Designing a minibinder against the copper resistance protein CopZ

The target is CopZ from an unclassified Candidatus Micrarchaeota, possibly one domain of the full protein: MKKVFKVTGMHCRSCVKRIEGALDDIGVRAKADFARGEVEAEWDEYASDEARVVATIAKEGYKVVGR

The starting design is a 90-residue minibinder: SYNLDRAADILNEIVDIEDEIEDELEKSEPNVGKLKRLERQADKLIKKAEKYLRLMRQEGDESEDAKQVEINYKFLMADMKELKKEIAAQ

Predicted complex (target, then binder):
């Protein structure tokens, strides 16, 4: 499963590593696009789901927009 | 737009170079030659990004993506200014 999330609050260079690391910790492959404020996430739909991905991003202090 | 997309892609390249500069500066004996090469590489990309940002502004692109890219450009330039001071201190 692969989806791009629009995320607000990524106003620092370290935000990219923090989000990618937090998603990696739950088995979600992620690539943050700092310039556009986006996170591309890929996961096994049998091991995770979109709600868990969104919750992980929110737990780091960022907001997923357009939900 | 094409100019927005090009500017954004280049800004993300600059992020990668700034990360590499920071990683090198954290070493006990930073390689000054490498830092200067990375600084020159970043300067080239900054000039290129500014070209596409200028073109994006001329198009009158007021999309949310364009606004976000402008904000993040200003942040990266402030960050780069601080990194340049650290490189000069080596």

The site on the target comprises Arg13, Val16, Lys17, Phe34, Ala35 and Arg36 in helices, Met10, His11 and Cys12 in a loop, and Lys6, Asp33 and Gly37 in strands. The binder faces it with helices 1 and 3. All structures and binding changes here are computed, not measured. Each step alters the baseline, meaning the best design so far, and every change is to the binder.

Step 1. The binder's Glu18, in helix 1, lies against the target's Arg13 and forms a salt bridge with it. What happens if Glu18Gln removes the charge?

Result: Predicted affinity hardly moves, and the baseline stays. Gln18 gives up the salt bridge but still rests on Arg13. The charge may be dispensable because other acidic binder residues also pair with that arginine.

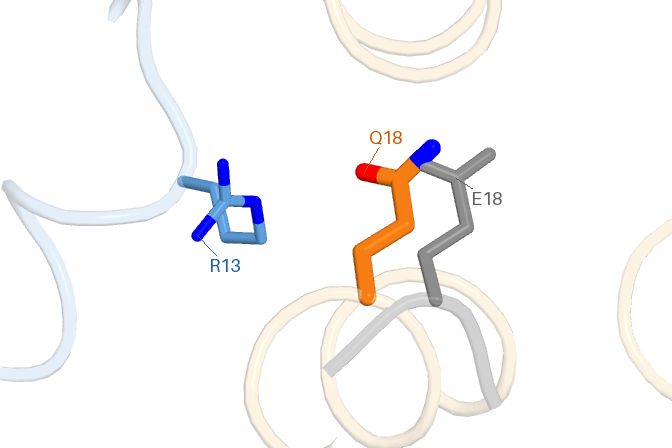
Glu18Gln beside the target's Arg13, with the old side chain gray, the new one orange and target residues blue. Dashes in these pictures mark polar contacts in a single prediction; the text counts only contacts that most of the models share.

Step 2. In helix 1, Asn12 hydrogen-bonds to the target's Asp33 and the backbone of Phe34 and Ala35. Asp19 touches the target's Lys17 and pairs with Arg13. How do Asn12Gln and Asp19Asn fare together?

Result: The variant ranks worse and is dropped. Its position on the target is uncertain, so no new contacts can be read. A longer amide might overshoot Asn12's partners, but the lost charge at 19 could also contribute.

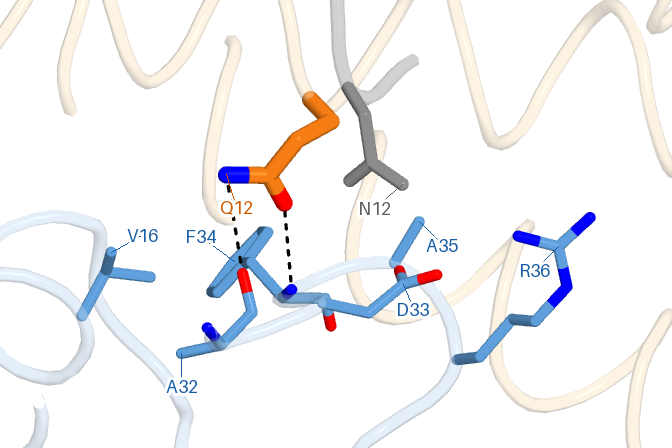
Asn12Gln with the target's Asp33, Phe34, Ala35 and nearby residues.

Step 3. Asn72, in helix 3, touches the target's Phe34 and hydrogen-bonds to the backbone of Phe34 and Ala35. What if Asn72Gln accompanies Glu18Gln, at the position facing Arg13?

Result: The calculation favors the pair, which becomes the baseline. Gln72 bonds to the backbone of the target's Met10 and Phe34 and lies against Phe34 and Ala35. Gln18 only grazes Arg13, which loses its salt bridge to the binder's Asp19 but gains contacts with Asp79 and Leu83. Since Glu18Gln alone was neutral, the likely source of the gain is Gln72, long enough to link two stretches of target backbone.

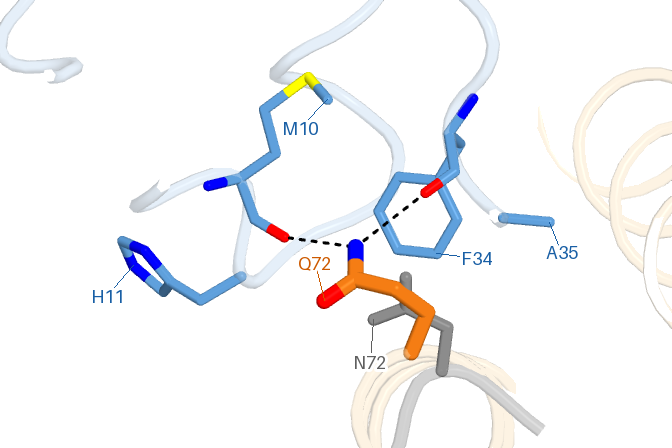
Asn72Gln with the target's Met10, His11, Phe34 and Ala35.

Step 4. Gln72 now bonds to the target's backbone, while Phe75, a turn further along helix 3, rests on the target's His11. What do Gln72Ile and Phe75Ser do?

Result: The ranking is about the same, so neither is kept. Ile72 trades hydrogen bonds for packing against His11, Phe34 and Ala35, while Ser75 bonds to the His11 backbone. Helix 1 also gains contacts with Arg13 and loses some with Lys17. Gains and losses may simply cancel.

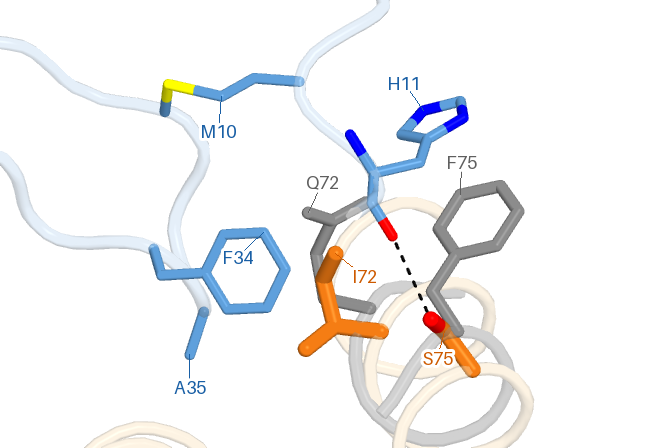
Gln72Ile and Phe75Ser with the target's Met10, His11, Phe34 and Ala35.

Step 5. Ala8 in helix 1 sits against the target's Arg36, and Leu76 in helix 3 against its Phe34. What follows from Ala8Ile with Leu76His?

Result: Predicted affinity falls sharply, and the pair is discarded. The model finds no reliable placement for the binder. Isoleucine may crowd Arg36, or polar histidine may suit Phe34 poorly; this step cannot separate the two.

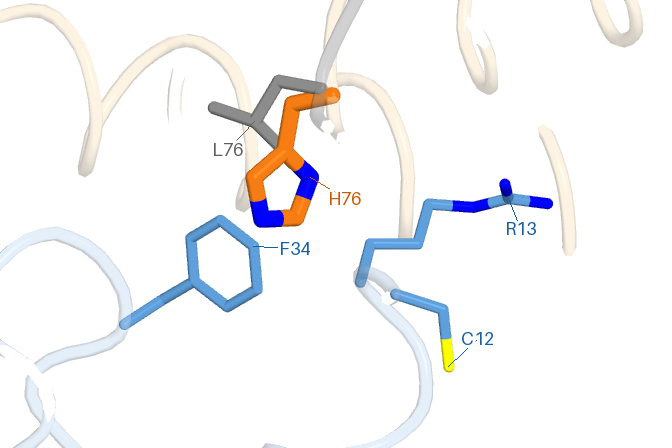
Leu76His, laid onto the earlier design's pose, with the target's Cys12, Arg13 and Phe34.

Step 6. Leu76 offers the target's Phe34 a hydrocarbon surface, with the positive Arg13 nearby. What does Leu76Glu do alone?

Result: This design is predicted to bind worse and is set aside. Again the pose is uncertain. A plausible reason is that a carboxylate is costly to strip of water beside a nonpolar ring.

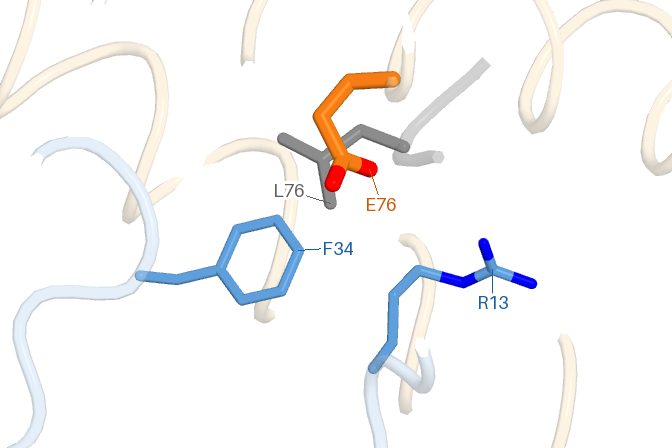
Leu76Glu with the target's Arg13 and Phe34.

Step 7. Val15, in helix 1, also touches the target's Phe34. How does the larger side chain of Val15Phe fare?

Result: Predicted affinity rises greatly, making this the new baseline. Phe15 contacts the target's Arg13 and Val16 as well as Phe34. Elsewhere, the binder's Asp19 pairs with Lys17 and Gln72 bonds to His11, while Asp79 and Leu83 lose some contact with Arg13. The ring probably fills a hollow that valine left open, covering nonpolar surface that includes the arginine's hydrocarbon stem.

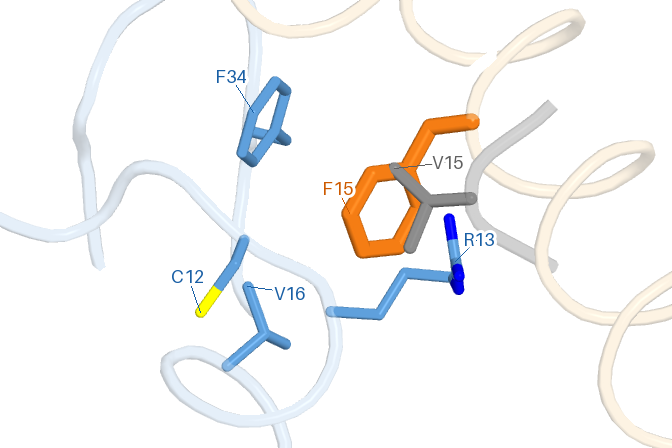
Val15Phe with the target's Cys12, Arg13, Val16 and Phe34.

Step 8. Gln18, a turn away, rests on the target's Arg13. What happens when Gln18Tyr puts a ring there too?

Result: The calculation strongly disfavors it, and Gln18 stays. Tyr18 makes no lasting contact with the target. Slender, flexible glutamate and glutamine may fit beside Arg13 more easily, though the lost contact hardly explains so large a drop.

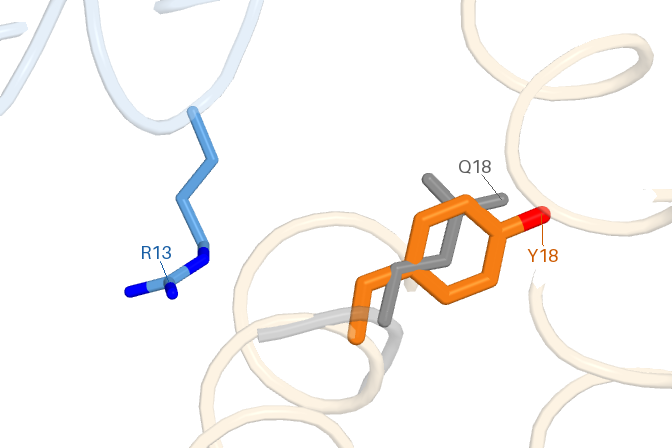
Gln18Tyr with the target's Arg13.

Step 9. Ala8 touches the target's Arg36, and Phe15 spans its Arg13, Val16 and Phe34. What about Ala8Gly with Phe15Arg?

Result: The pair ranks far worse and is rejected. Gly8 only brushes Ala35 and Arg36, Arg15 retains just Phe34, and the binder's Asp5 and Asp19 lose their salt bridges. Arginine brings positive charge near Arg13, and glycine tends to loosen helices, so either could be responsible.

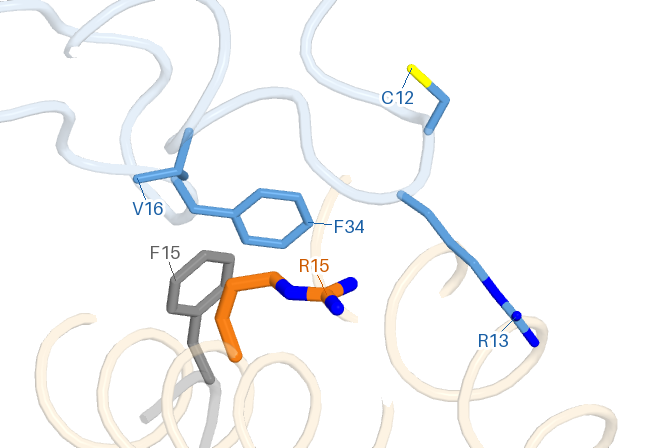
Phe15Arg with the target's Cys12, Arg13, Val16 and Phe34.

Step 10. Asp5, early in helix 1, forms a salt bridge with the target's Arg36. Does the extra length of Asp5Glu matter?

Result: Predicted binding is essentially unchanged, and Asp5 is retained. Glu5 makes the same salt bridge, presumably because a flexible arginine can meet either acid.

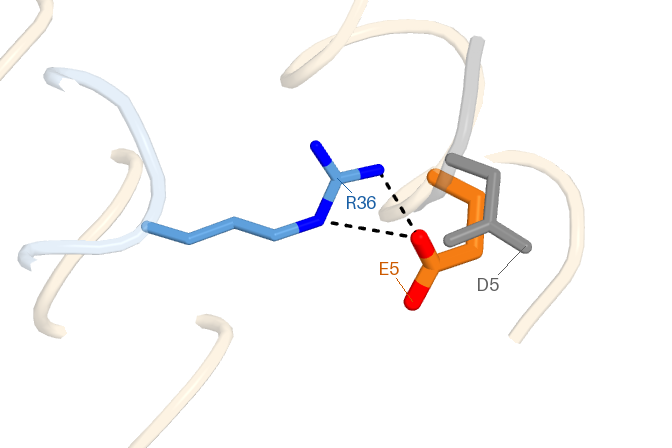
Asp5Glu with the target's Arg36.

Step 11. Phe75 lies against the target's His11. What does Phe75Gln make of that position?

Result: Predicted affinity falls, so Phe75 remains. Gln75 touches Phe34 instead of His11. Losing the histidine contact may be the cost, since serine, tolerated here alongside Ile72, kept a hold on that residue through its backbone.

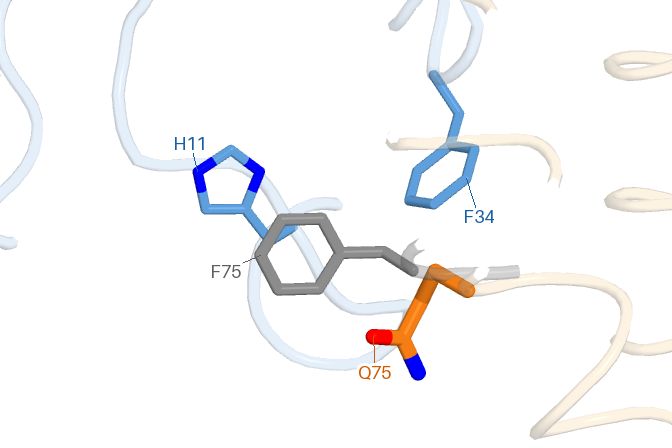
Phe75Gln with the target's His11 and Phe34.

Step 12. Glu22, in helix 1, leans on the target's Arg13 and pairs with its charge, while Leu76 touches Phe34. How do Glu22Leu and Leu76Tyr compare with the baseline?

Result: They are predicted to bind much worse and are dropped. Leu22 still touches Arg13, without the salt bridge. Tyr76 packs against Phe34 and Ala35 and bonds to the Ala35 backbone, but the binder's Asn12 loses its bond to Phe34 and Gln72 its bond to His11. Tyrosine may displace its neighbors, or Arg13 may miss a polar partner at 22.

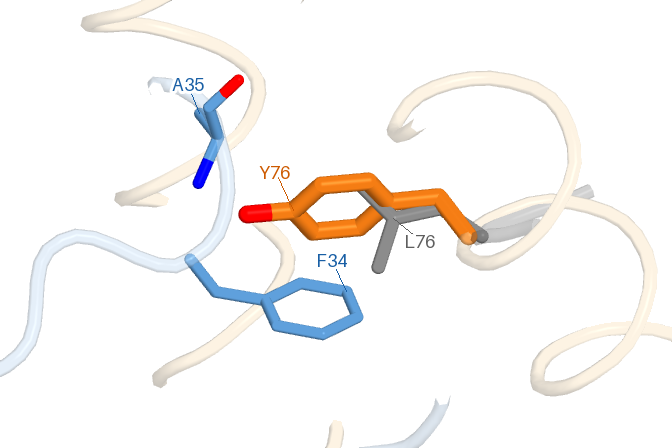
Leu76Tyr with the target's Phe34 and Ala35.

Step 13. Asn12 bonds to the target's Asp33, Phe34 and Ala35, whereas Val69 in helix 3 scarcely reaches Ala35. What comes of Asn12Met with Val69Arg?

Result: The ranking drops steeply, no dependable pose emerges, and the baseline stands. Methionine cannot reproduce the amide's hydrogen bonds, and arginine adds positive charge near the target's Arg36. Both replacements of Asn12 have accompanied a loss, though neither was tried alone.

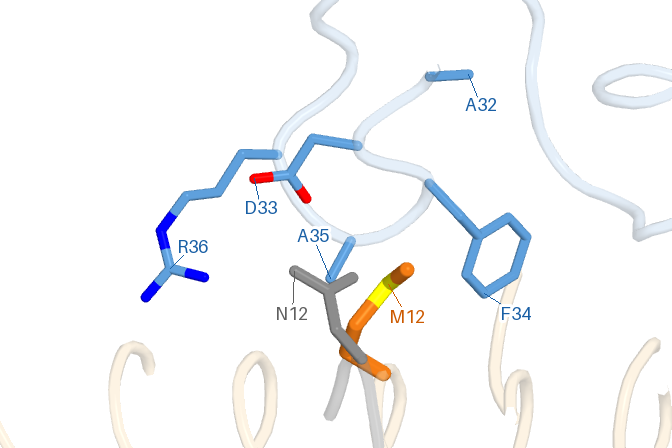
Asn12Met with the target's Asp33, Phe34, Ala35 and nearby residues.

Step 14. Phe15 covers the target's Arg13, Val16 and Phe34, while Leu83 in helix 3 just grazes Arg13. What if Phe15Ile and Leu83Phe move the ring from one position to the other?

Result: The calculation disfavors this by a wide margin, and it is not kept. Phe83 does pack against Arg13, but Ile15 misses Val16, and the Asp19 salt bridge to the target's Lys17 and the Gln72 bond to its His11 disappear. A ring at 83 apparently cannot stand in for one at 15.

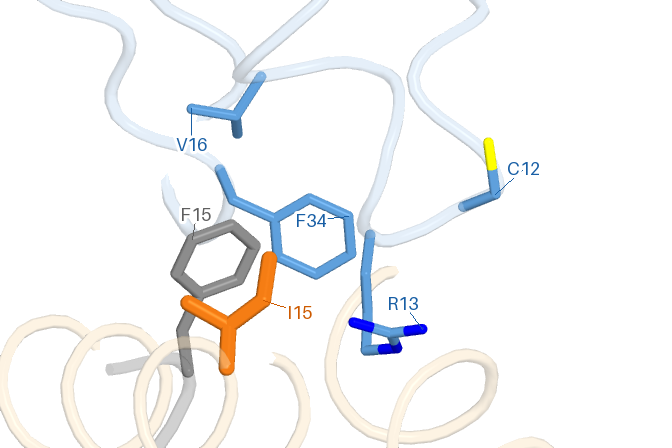
Phe15Ile with the target's Cys12, Arg13, Val16 and Phe34.

Step 15. With the same ring at 15 and Val69 just within reach of the target's Ala35, how do Phe15Leu and Val69Tyr fare?

Result: Predicted affinity falls a long way, so the baseline holds. Tyr69 lies against Ala35 and Arg36, but Leu15 touches only Phe34. Each replacement of Phe15 came with a second change, yet all lost Val16, suggesting that the ring's shape and reach matter beyond being hydrophobic.

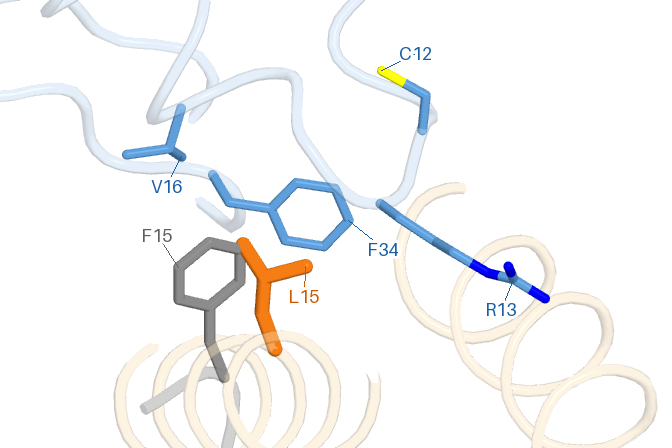
Phe15Leu with the target's Cys12, Arg13, Val16 and Phe34.

Step 16. Ala8 rests on the target's Arg36, and Glu22 forms a salt bridge with its Arg13. What is the effect of Ala8Ser with Glu22Gln?

Result: The variant ranks level with the baseline and is not adopted. Ser8 keeps the Arg36 contact, and Gln22 stays against Arg13 with a hydrogen bond in place of the salt bridge. A small residue at 8 and a polar one at 22 seem sufficient.

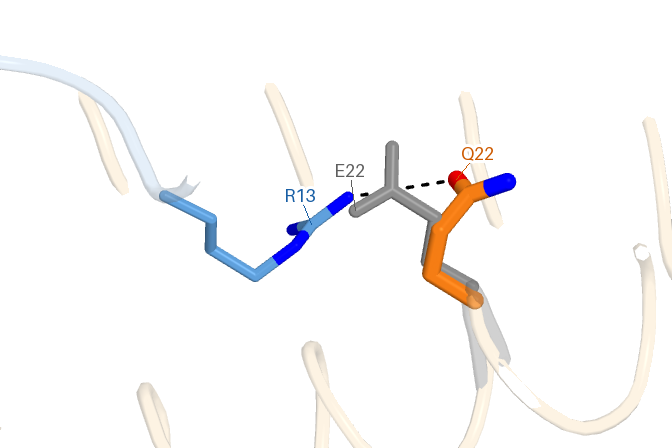
Glu22Gln with the target's Arg13.

Step 17. Asp19 touches the target's Arg13 and pairs with Lys17, while Gln68 in helix 3 contacts its Arg36 and Gly37. What happens when Asp19Ser and Gln68Thr shorten both?

Result: The design is predicted to bind better and becomes the baseline. Ser19 only brushes Arg13, and Thr68 keeps Arg36 but not Gly37. These reduced contacts do not explain the gain, and neither change can be credited separately.

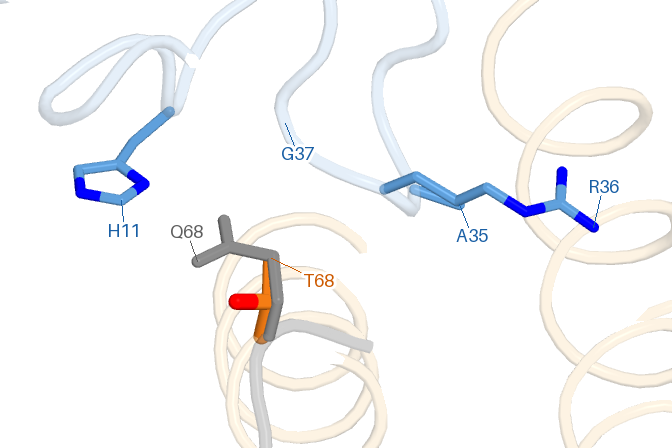
Gln68Thr with the target's His11, Ala35, Arg36 and Gly37.

Step 18. Leu76 still sits against the target's Phe34. What does its isomer do in Leu76Ile?

Result: The calculation shows no real preference, and leucine stays. Ile76 makes the same contact. Together with the histidine, glutamate and tyrosine variants, this suggests that the position suits a medium-sized aliphatic side chain.

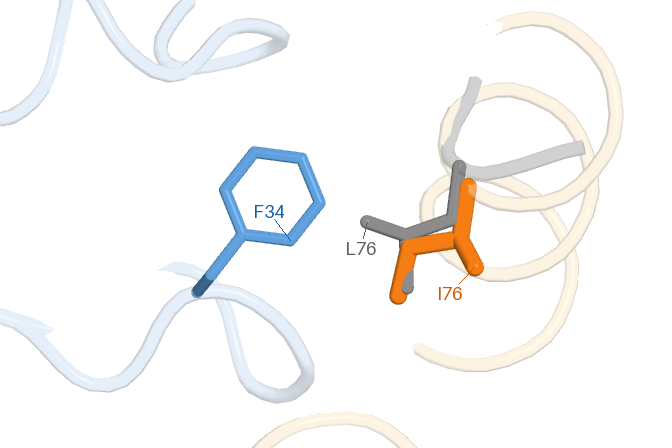
Leu76Ile with the target's Phe34.

Step 19. Lys47, in helix 2, has no steady contact with the target. Does Lys47Ala make a difference?

Result: Predicted affinity stays about where it was, and the change is not kept. Ala47 is likewise away from the interface, which probably explains the indifference.

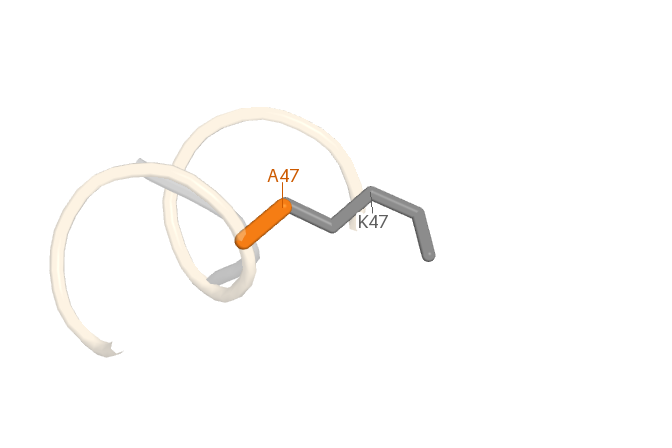
Lys47Ala, with no target residue close enough to be drawn.

The best design overall is the one from step 17, carrying Val15Phe, Glu18Gln, Asp19Ser, Gln68Thr and Asn72Gln. It ranks far better than the start, and its interface is predicted with confidence.

Its sequence is: SYNLDRAADILNEIFDIQSEIEDELEKSEPNVGKLKRLERQADKLIKKAEKYLRLMRQEGDESEDAKTVEIQYKFLMADMKELKKEIAAQ

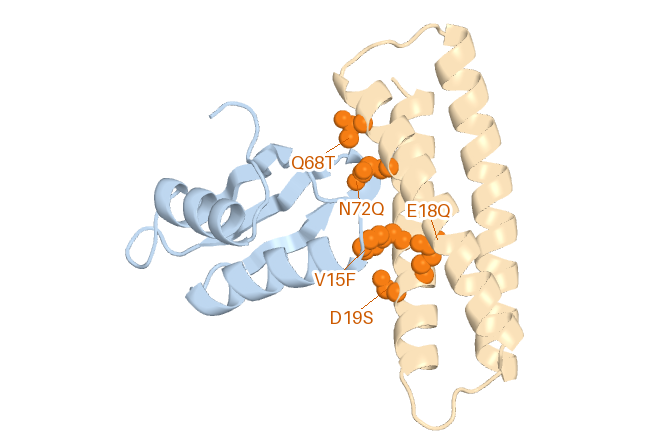
The final complex, with the target pale blue, the binder pale orange and side chains that differ from the start shown as orange spheres.

So what does this target want from a binder? The predictions favor a nonpolar center around the target's Phe34, with phenylalanine at binder position 15 reaching Val16 and Arg13, and leucine or isoleucine at 76. Beside that center they favor amides that bond to the target's backbone, Asn12 and Gln72, and a residue at 75 that keeps contact with His11, although Ile72 with Ser75 was a comparable alternative.

Around the edge, the modelled complex meets positive target residues with binder acids: Asp5 and Asp9 at Arg36, Glu22 and Asp79 at Arg13, Glu22 and Asp23 at Lys17, and Asp65 at Lys6. Not every charge is needed, since glutamine serves at 18 and 22, and serine at 19 is favored together with threonine at 68. Position 8 accepts alanine or serine.

The predictions argue against tyrosine at 18, glutamine at 75 and glutamate at 76. Less certainly, because those changes came in pairs, they also argue against replacing Phe15 or Asn12, or adding bulk at 8, 69 or 76.